The target was the HTH TFE/IIEalpha-type domain of transcription factor E from Pyrobaculum aerophilum.

Target sequence: MKDVYLYIVEKSVAWEFDSPEYGRLARKVAEMLYERKEDLTDDRIAILLNISTAETRRILQYLMRLNLVGVKKRTTEDYRIEYTWYVDDEIIK

Starting nanobody, numbered sequentially rather than by an antibody scheme: QVQLVESGGGLVQAGGSLRLSCTASGRTFSRRFYAWFRQAPGKEREFLATVDPYSGSAYYMDSVKGRFTISRDKGKNTVYLQMDSLKPEDTAVYYCTAIGVGPGLTFYWGQGTQVTVSS

In silico complex, binder last:
């Protein structure tokens, strides 16, 4: 299931953005979220993949519209709202 | 909403070839991936290959790469799996699936076709 999910992410993004490079980046984003089993902010994802936050947000927003990634909202100790992104078995099942 | 019928399974000697067919009926989806899976007795269902609805490119798992070829006849809504250099380890029920994208992934499964490879 993981392999077919990652392939679909790659090809769907590549087609939507008319960019094979964005497709490959989207696959890496999804794979990282799947394999790390932890929720990450877009800034953290961007750092770990050495890409811009703008690229990361564009990918995550598109995948969220397809329900191919999940997002959680939390309030930090200093009362700021933070969004974290994830992939779990319910998304790819 | 989508129905899939596999055919072409059977008994074949090791080293032989078979061609499986999968005909889809029902509504066409704009982002429909077709894939082949198999399930051997006592094992989990295994993904084998898929074809990209946008470019028609194919992707293969290492276990079948170079031996299996997935293809699509868009005029007949039919997907094929050409299986060459068959091994006894390829003995399984083979499933065709159509995969709808958005919202989430929706898998439509065929009933399966038996492939038996004798040594």
């Amino acid at each position: 299931m993981k392999d077919v999910y990652l392939y679909i992410v790659e090809k769907s993004v590549a087609w939507e953005f008319d960019s094979p490079e964005y497709g490959r980046l989207a696959r890496k984003v999804a794979e990282m979220l799947y394999e790390r089993k932890e929720d990450l902010t877009d800034d953290r994802i961007a750092i770990l993949l050495n890409i811009s936050t703008a690229e990361t947000r564009r990918i995550l927003q598109y995948l969220m519209r397809l329900n191919l990634v999940g997002v959680k909202k939390r309030t930090t100790e200093d009362y700021r709202i933070e969004y974290t992104w994830y992939v779990d078995d319910e998304i790819i099942k | 909403q989508v129905q899939l019928v596999e055919s072409g399974g059977g008994l074949v000697q090791a080293g032989g070839s078979l061609r499986l067919s999968c005909t889809a009926s029902g509504r066409t989806f704009s982002r429909r991936f077709y894939a082949w899976f198999r399930q051997a007795p006592g094992k989990e269902r295994e993904f084998l290959a898929t074809v990209d609805p946008y470019s028609g490119s194919a992707y293969y798992m290492d276990s079948v790469k170079g031996r299996f070829t997935i293809s699509r006849d868009k005029g007949k809504n039919t997907v094929y799996l050409q299986m060459d250099s068959l091994k006894p380890e390829d003995t399984a029920v083979y499933y065709c699936t159509a995969i709808g994208v958005g919202p989430g992934l929706t898998f439509y499964w065929g009933q399966g076709t038996q492939v038996t490879v004798s040594s």

All structures and effects on binding described here were computed, not measured.

The first variant carried Tyr54→Ser in the binder's CDR2, and one would have expected it to bind more weakly than the starting design. Tyr54 had rested against the target's Lys11 and Trp15, whereas serine only grazed Trp15. Binder Asp52 gained a hydrogen bond to the backbone of target Tyr7, but that apparently could not make up for the missing ring. The starting design remained the current lead.

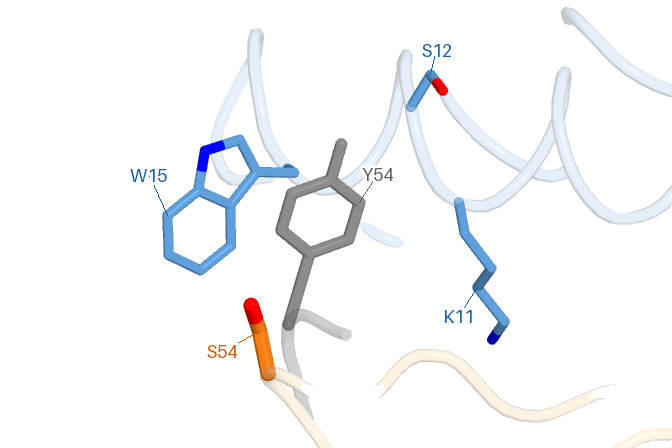
Tyr54→Ser beside target Lys11, Ser12 and Trp15, with the old side chain in gray, the new one in orange and target residues in blue. In every panel, a dashed line is a polar contact in that particular model; the discussion ignores those that don't recur across predictions.

I'd call Phe33→Tyr, in CDR1, neutral for predicted binding. Phe33 had lain against the helical target residues Tyr7, Ile8 and Lys11. Tyrosine kept Tyr7 and Ile8 but let go of Lys11, while binder Asp52 stopped packing on Tyr7 and binder Tyr54 on Lys11. Retaining an aromatic ring seemed to suffice, and the lead kept its phenylalanine.

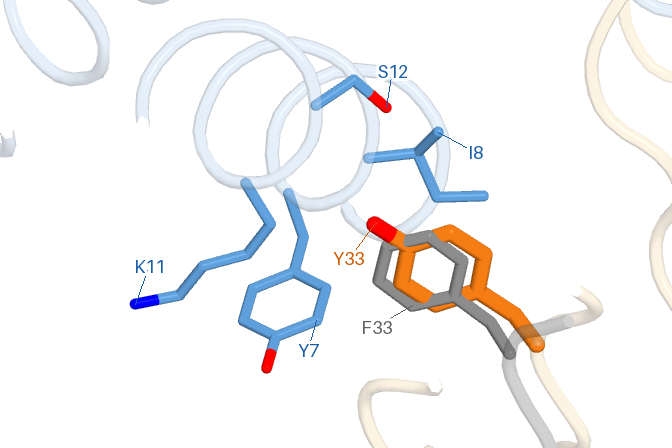
Phe33→Tyr with target Tyr7, Ile8, Lys11 and Ser12.

Applied to the current lead, Gly104→Ser in CDR3 disfavored binding in the prediction. Gly104 had made a backbone-to-backbone hydrogen bond with target Leu66. Serine lost it, merely brushing Leu66 and Asn67, and binder Leu105 came off target Tyr5, although nearby residues found some new contacts. Glycine can adopt backbone angles that other residues resist, and the loop may have needed that freedom here.

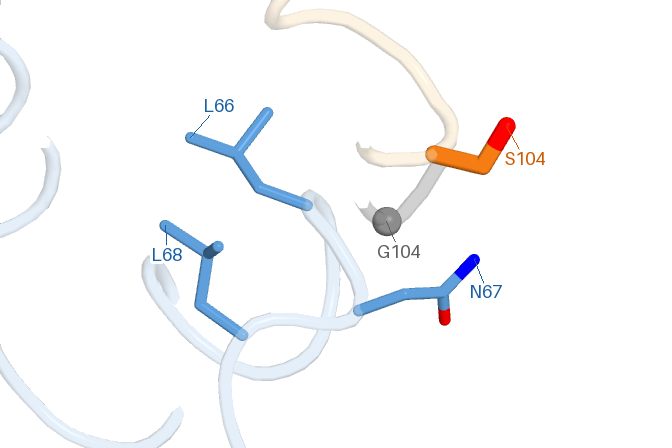
Gly104→Ser with target Leu66, Asn67 and Leu68.

Pro103→Gly, next door in CDR3, rendered the binder more potent in the model. Proline had leaned on target Asn67. Glycine instead formed backbone hydrogen bonds with target Leu66 and Lys93. Proline is rigid and has no amide hydrogen to donate, so removing it plausibly let the loop settle against the target. This variant became the current lead.

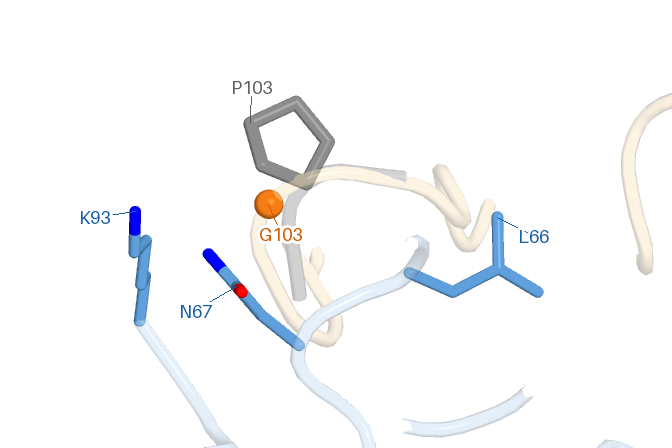
Pro103→Gly with target Leu66, Asn67 and Lys93.

Arg32→Tyr in CDR1 made for a likely better binder than the current lead, by the computed comparison. Neither arginine nor tyrosine touched the target consistently, so the contacts did not explain the gain. An indirect effect on the loop bearing binder Phe33 was possible. The substitution was carried forward alongside Gly103.

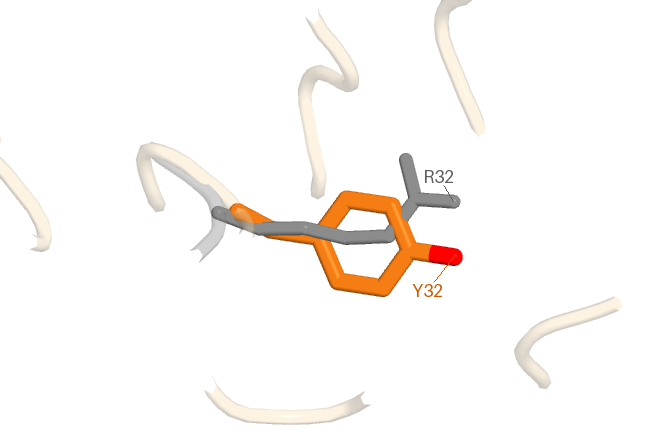
Arg32→Tyr, with no target residue near enough to be drawn.

In models of the complex, the Ile99→Pro variant bound far less favorably than the current lead. Ile99, in CDR3, had made a hydrophobic contact with target Ile8. With proline there, the binder could not be placed on the target with any confidence, so no new contacts could be assigned. Proline may have distorted the loop as well as removing a well-fitted side chain.

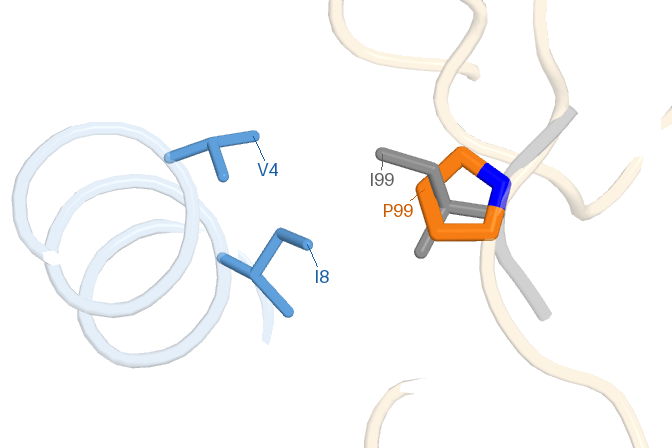
Ile99→Pro, overlaid on the earlier design's pose, with target Val4 and Ile8.

The next variant combined Ser55→Asp and Ala58→Thr in CDR2 with Gly103→Arg in CDR3, and one would have expected it to bind more tightly than the current lead. Ser55 had lacked any lasting contact, but aspartate formed a salt bridge with target Lys11. Binder Asp52 and Ser57 also turned from target Tyr7 to Lys11, making a salt bridge and a hydrogen bond respectively. Position 58 only skimmed Tyr7 before and after. Position 103 likewise only skimmed target Leu66 and Asn67, the glycine's earlier hydrogen bonds no longer being evident in the lead. Negative charge gathering around the positive lysine was an attractive explanation, but no substitution could be credited alone. All three passed into the new lead.

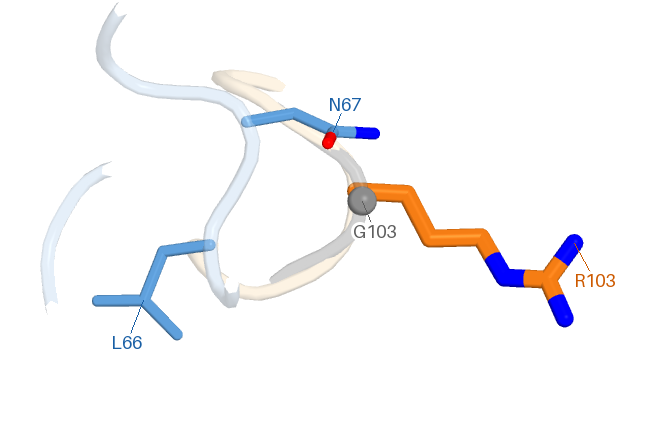
Gly103→Arg with target Leu66 and Asn67.

I'd call Ser57→Ala, in CDR2, neither a winner nor a loser for predicted binding. Alanine gave up the serine's hydrogen bond to target Lys11 and sat only loosely by Tyr7 and Lys11. That bond was presumably dispensable when the lysine already had aspartates for partners. The lead kept Ser57.

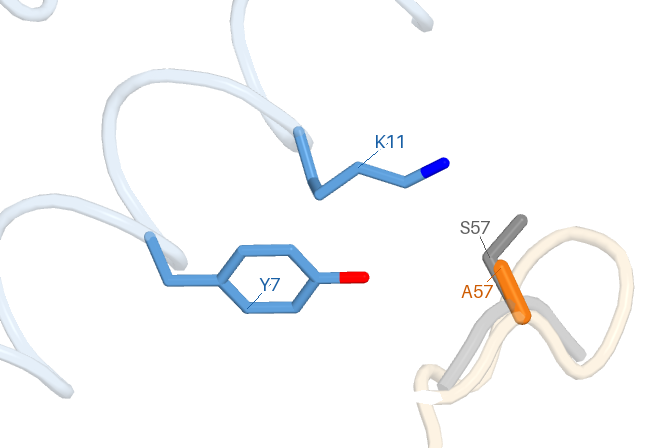
Ser57→Ala with target Tyr7 and Lys11.

Introduced into the current lead, Tyr54→Thr was predicted to disfavor binding. In this lead, Tyr54 spread across target Lys11, Ser12 and Trp15 and hydrogen-bonded to Ser12. Threonine reached only Trp15, and a regained hydrogen bond from binder Ser57 to target Tyr7 did not compensate. Like serine, it seemed unable to cover this stretch of helix.

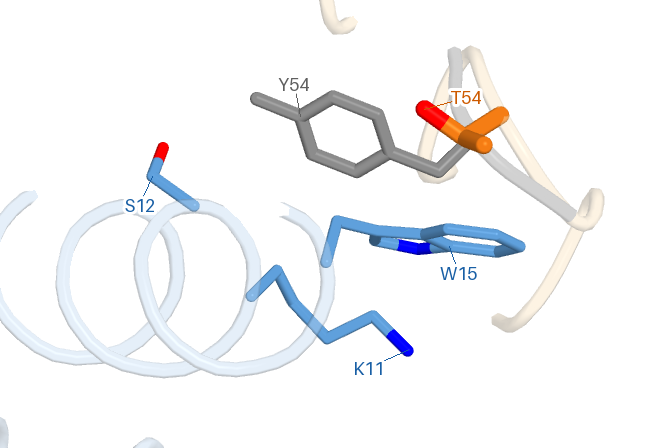
Tyr54→Thr with target Lys11, Ser12 and Trp15.

Together, Tyr59→Gln in CDR2 and Gly102→Glu and Gly104→Lys in CDR3 rendered the binder much less potent in the prediction. Gln59 still lay against target Tyr7, and position 102 stayed at the fringe of target Arg65 and Leu66. Lys104, however, lost the backbone bond to Leu66. Binder Val101 also left Leu66, and binder Leu105 traded target Tyr5 for Ile92. The resemblance to Gly104→Ser made position 104 a suspect, though the other substitutions could have contributed.

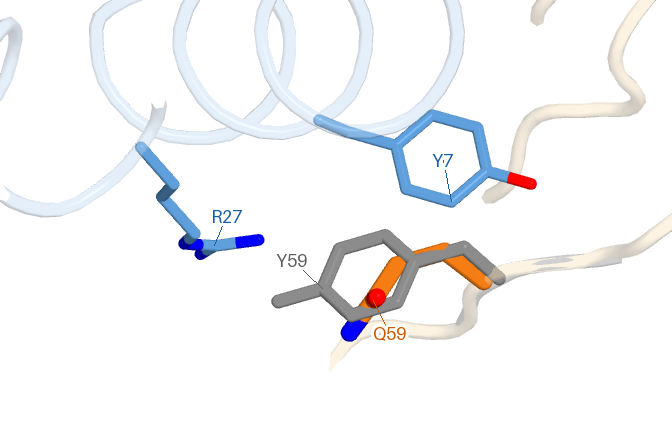
Tyr59→Gln with target Tyr7 and Arg27.

Ile99→Tyr yielded what was computed to be a far poorer binder than the current lead. Tyrosine kept the contact with target Ile8 and added Val4, and CDR3 picked up contacts with target Asn67, Leu68 and Ile91. Meanwhile, binder Phe33 lost target Tyr7 and Lys11, and binder Tyr54 lost Lys11. The larger ring probably shifted the binder off its seat on the helix. Taken with the proline result, this suggested a site that needed a close fit.

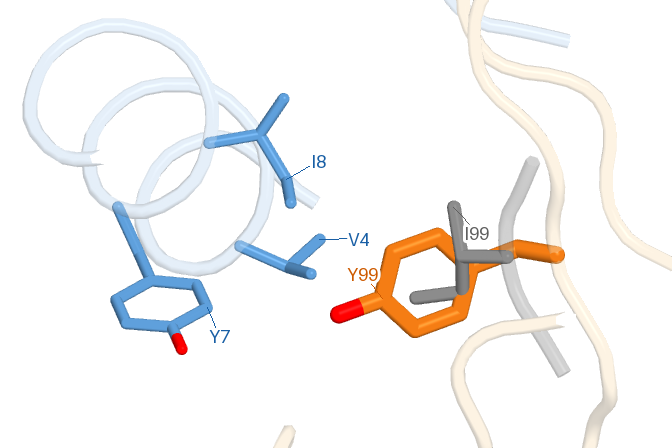
Ile99→Tyr with target Val4, Tyr7 and Ile8.

In the predicted complex, the Asp52→Arg variant bound much less favorably than the current lead. Asp52, in CDR2, had nestled against target Lys11 and formed a salt bridge with it. Arginine lay against target Trp15 instead, and binder Tyr54 lost its hold on Lys11 and Ser12. New CDR3 contacts with target Asn67 and Leu68 did not rescue the variant. A long, positive side chain beside the lysine likely replaced attraction with repulsion and crowded the neighboring ring.

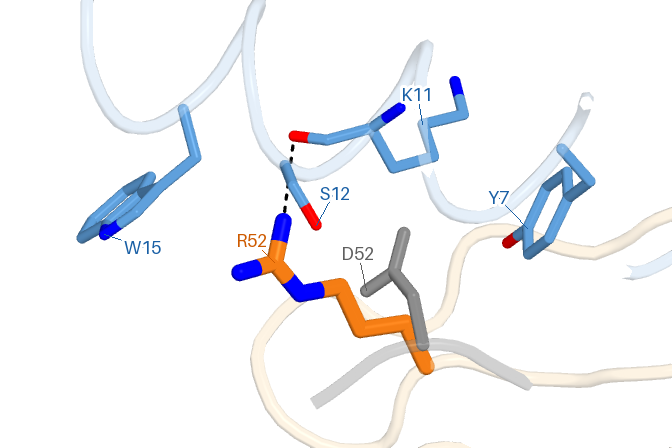
Asp52→Arg with target Tyr7, Lys11, Ser12 and Trp15.

With Tyr54→Leu, one would have expected weaker binding than with the current lead. Leucine retained target Trp15 but not Lys11 or Ser12, and binder Val101 slipped off target Leu66. Since a sizeable nonpolar side chain fell short just as the small polar ones had, hydrophobicity alone did not appear to be enough.

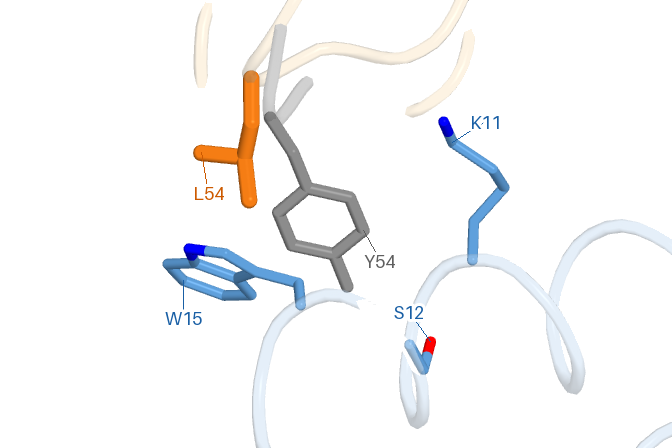
Tyr54→Leu with target Lys11, Ser12 and Trp15.

I'd call the combination of Asp52→Ser, Tyr59→Ile and Leu105→Phe a heavy loser for predicted binding. Ser52 abandoned the salt bridge with target Lys11 for packing and a backbone hydrogen bond at target Tyr7, which Ile59 also continued to touch. In CDR3, Phe105 preserved the leucine's contacts with target Tyr5, Ile8 and Leu68 and added Ile92. Elsewhere, binder Tyr54 lost its bond to target Ser12, and framework Met61 parted from target Asp3. The missing salt bridge was a plausible cause, but the substitutions could not be separated.

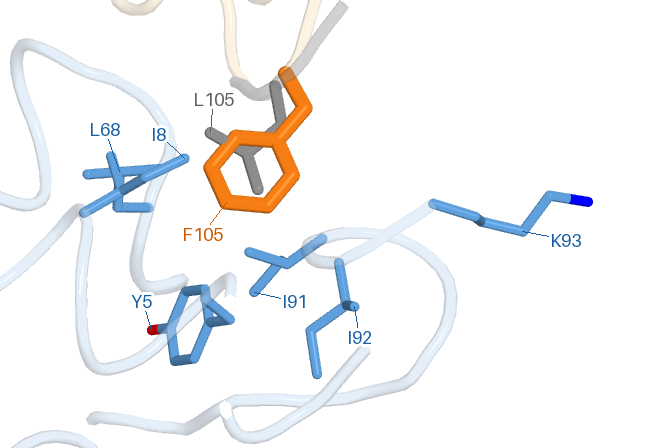
Leu105→Phe with target Tyr5, Ile8, Leu68, Ile91, Ile92 and Lys93.

Applied to the current lead, Phe33→Asn strongly disfavored binding in the model. Asparagine held on to target Ile8 alone, losing Tyr7 and Lys11. CDR3 gained the same contacts with target Asn67, Leu68 and Ile91 that had accompanied Ile99→Tyr, a reminder that added contacts can simply reflect a displaced binder. Because tyrosine had been tolerated here, the broad aromatic face was probably what mattered.

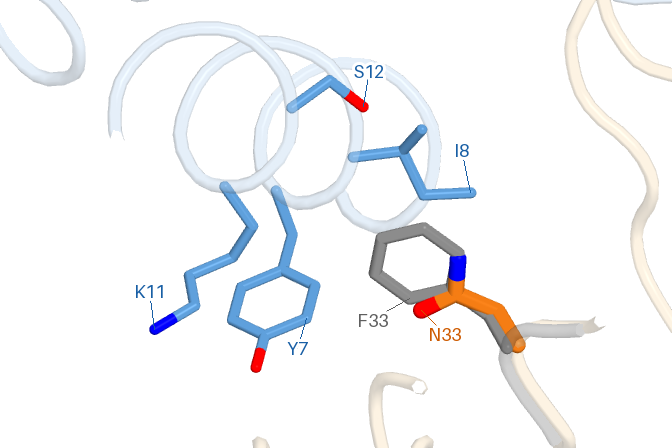
Phe33→Asn with target Tyr7, Ile8, Lys11 and Ser12.

Tyr54→Phe left the binder neither more nor less potent in the prediction. Phenylalanine covered target Lys11, Ser12 and Trp15 as tyrosine had, forgoing only the hydrogen bond to Ser12. Set beside serine, threonine and leucine, it indicated that the flat ring did the work and the hydroxyl was optional. The lead retained Tyr54.

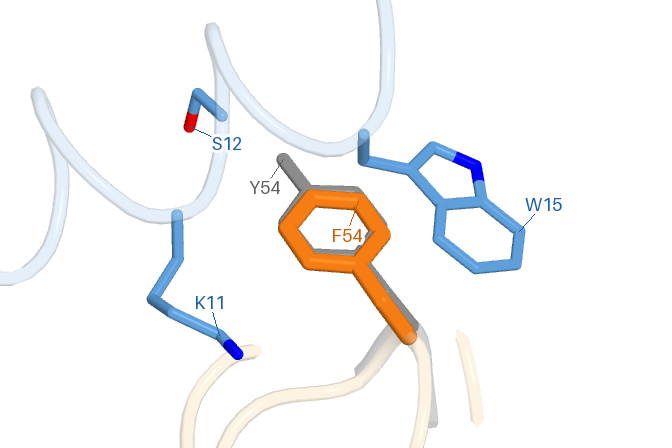
Tyr54→Phe with target Lys11, Ser12 and Trp15.

Phe33→Val, Tyr54→Trp and Phe107→Ile together gave a likely far poorer binder than the current lead, according to the model. Val33, like asparagine before it, reached only target Ile8. Trp54 still covered target Lys11, Ser12 and Trp15, though without the hydrogen bond, and Ile107 in CDR3 kept the contact with target Met1. Binder Asp52 swapped its salt bridge with Lys11 for a hydrogen bond to target Tyr7. Losing the ring at position 33 could have accounted for much of the drop, but the variant gave no separate verdict on any substitution.

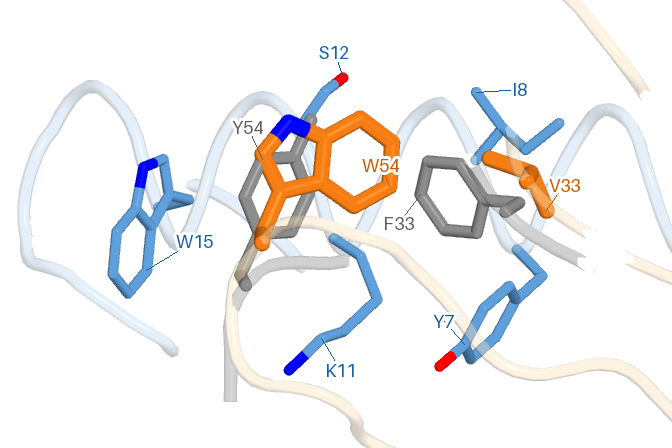
Tyr54→Trp and Phe33→Val with target Tyr7, Ile8, Lys11, Ser12 and Trp15.

In the modelled complex, the variant carrying Tyr34→Met, Tyr54→Gly and Asp55→Gly bound less favorably than the current lead. Position 34, in CDR1, had no persistent target contact with either side chain. The glycines surrendered the ring's contacts and the Asp55 salt bridge with target Lys11, and binder Asp52 lost its salt bridge too. Binder Pro53 moved against target Trp15, perhaps filling part of the gap. The result fitted the value of a ring and acidic groups here, without showing how much each contributed.

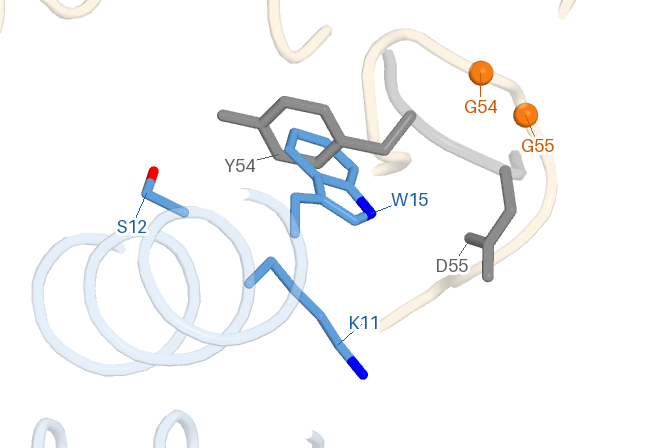
Tyr54→Gly and Asp55→Gly with target Lys11, Ser12 and Trp15.

One would have expected the Gly104→Tyr variant to bind far more weakly than the current lead. Tyrosine lost the backbone bond to target Leu66 and made only glancing contact with Leu66 and Asn67, while binder Leu105 again left target Tyr5. The same losses had accompanied serine and lysine, suggesting that any side chain here disturbed the loop's approach.

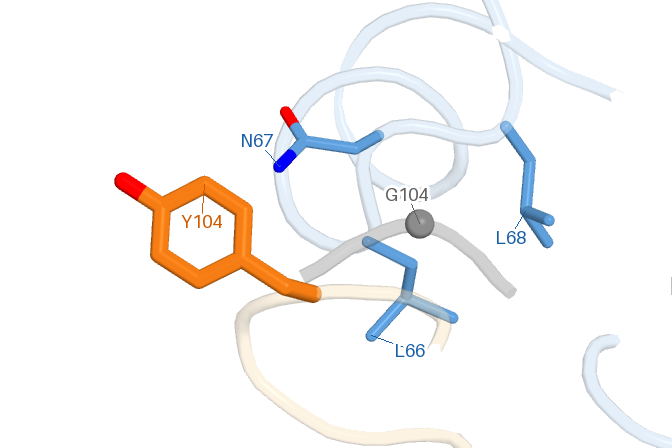
Gly104→Tyr with target Leu66, Asn67 and Leu68.

The best design overall was therefore the lead carrying Arg32→Tyr, Ser55→Asp, Ala58→Thr and Pro103→Arg, the last reached by way of glycine. Its interface was modelled with confidence, and it was predicted to bind far better than the starting nanobody.

Final sequence: QVQLVESGGGLVQAGGSLRLSCTASGRTFSRYFYAWFRQAPGKEREFLATVDPYDGSTYYMDSVKGRFTISRDKGKNTVYLQMDSLKPEDTAVYYCTAIGVGRGLTFYWGQGTQVTVSS

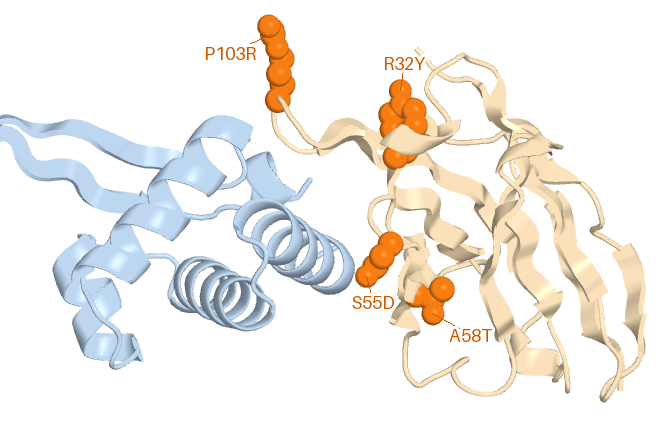
The whole final complex, with the target in pale blue, the binder in pale orange and the side chains that differ from the start as orange spheres.

The predictions favored a binder fitted closely to the target's first helix. That called for an aromatic ring at binder position 33 over target Tyr7 and Ile8, and another at position 54 across target Lys11, Ser12 and Trp15, with phenylalanine or tyrosine serving at either. Isoleucine suited position 99 against target Ile8. Target Lys11 was best met by aspartates at binder positions 52 and 55, although Asp55 was never tested alone, while the hydrogen bond from binder Ser57 was optional.

In CDR3, the predictions favored glycine at position 104 for its backbone bond to target Leu66, and glycine or arginine over proline at 103. Tyr32 in CDR1 helped for reasons the contacts left unexplained. Binder Leu105 against target Tyr5, Ile8 and Leu68, and binder Phe37, Phe47 and Phe107 around target Met1 to Val4, completed the hydrophobic surface, though their individual worth was not established. The changes to avoid were nonaromatic residues at binder positions 33 and 54, arginine at 52, proline or a bulky ring at 99, and a side chain at 104.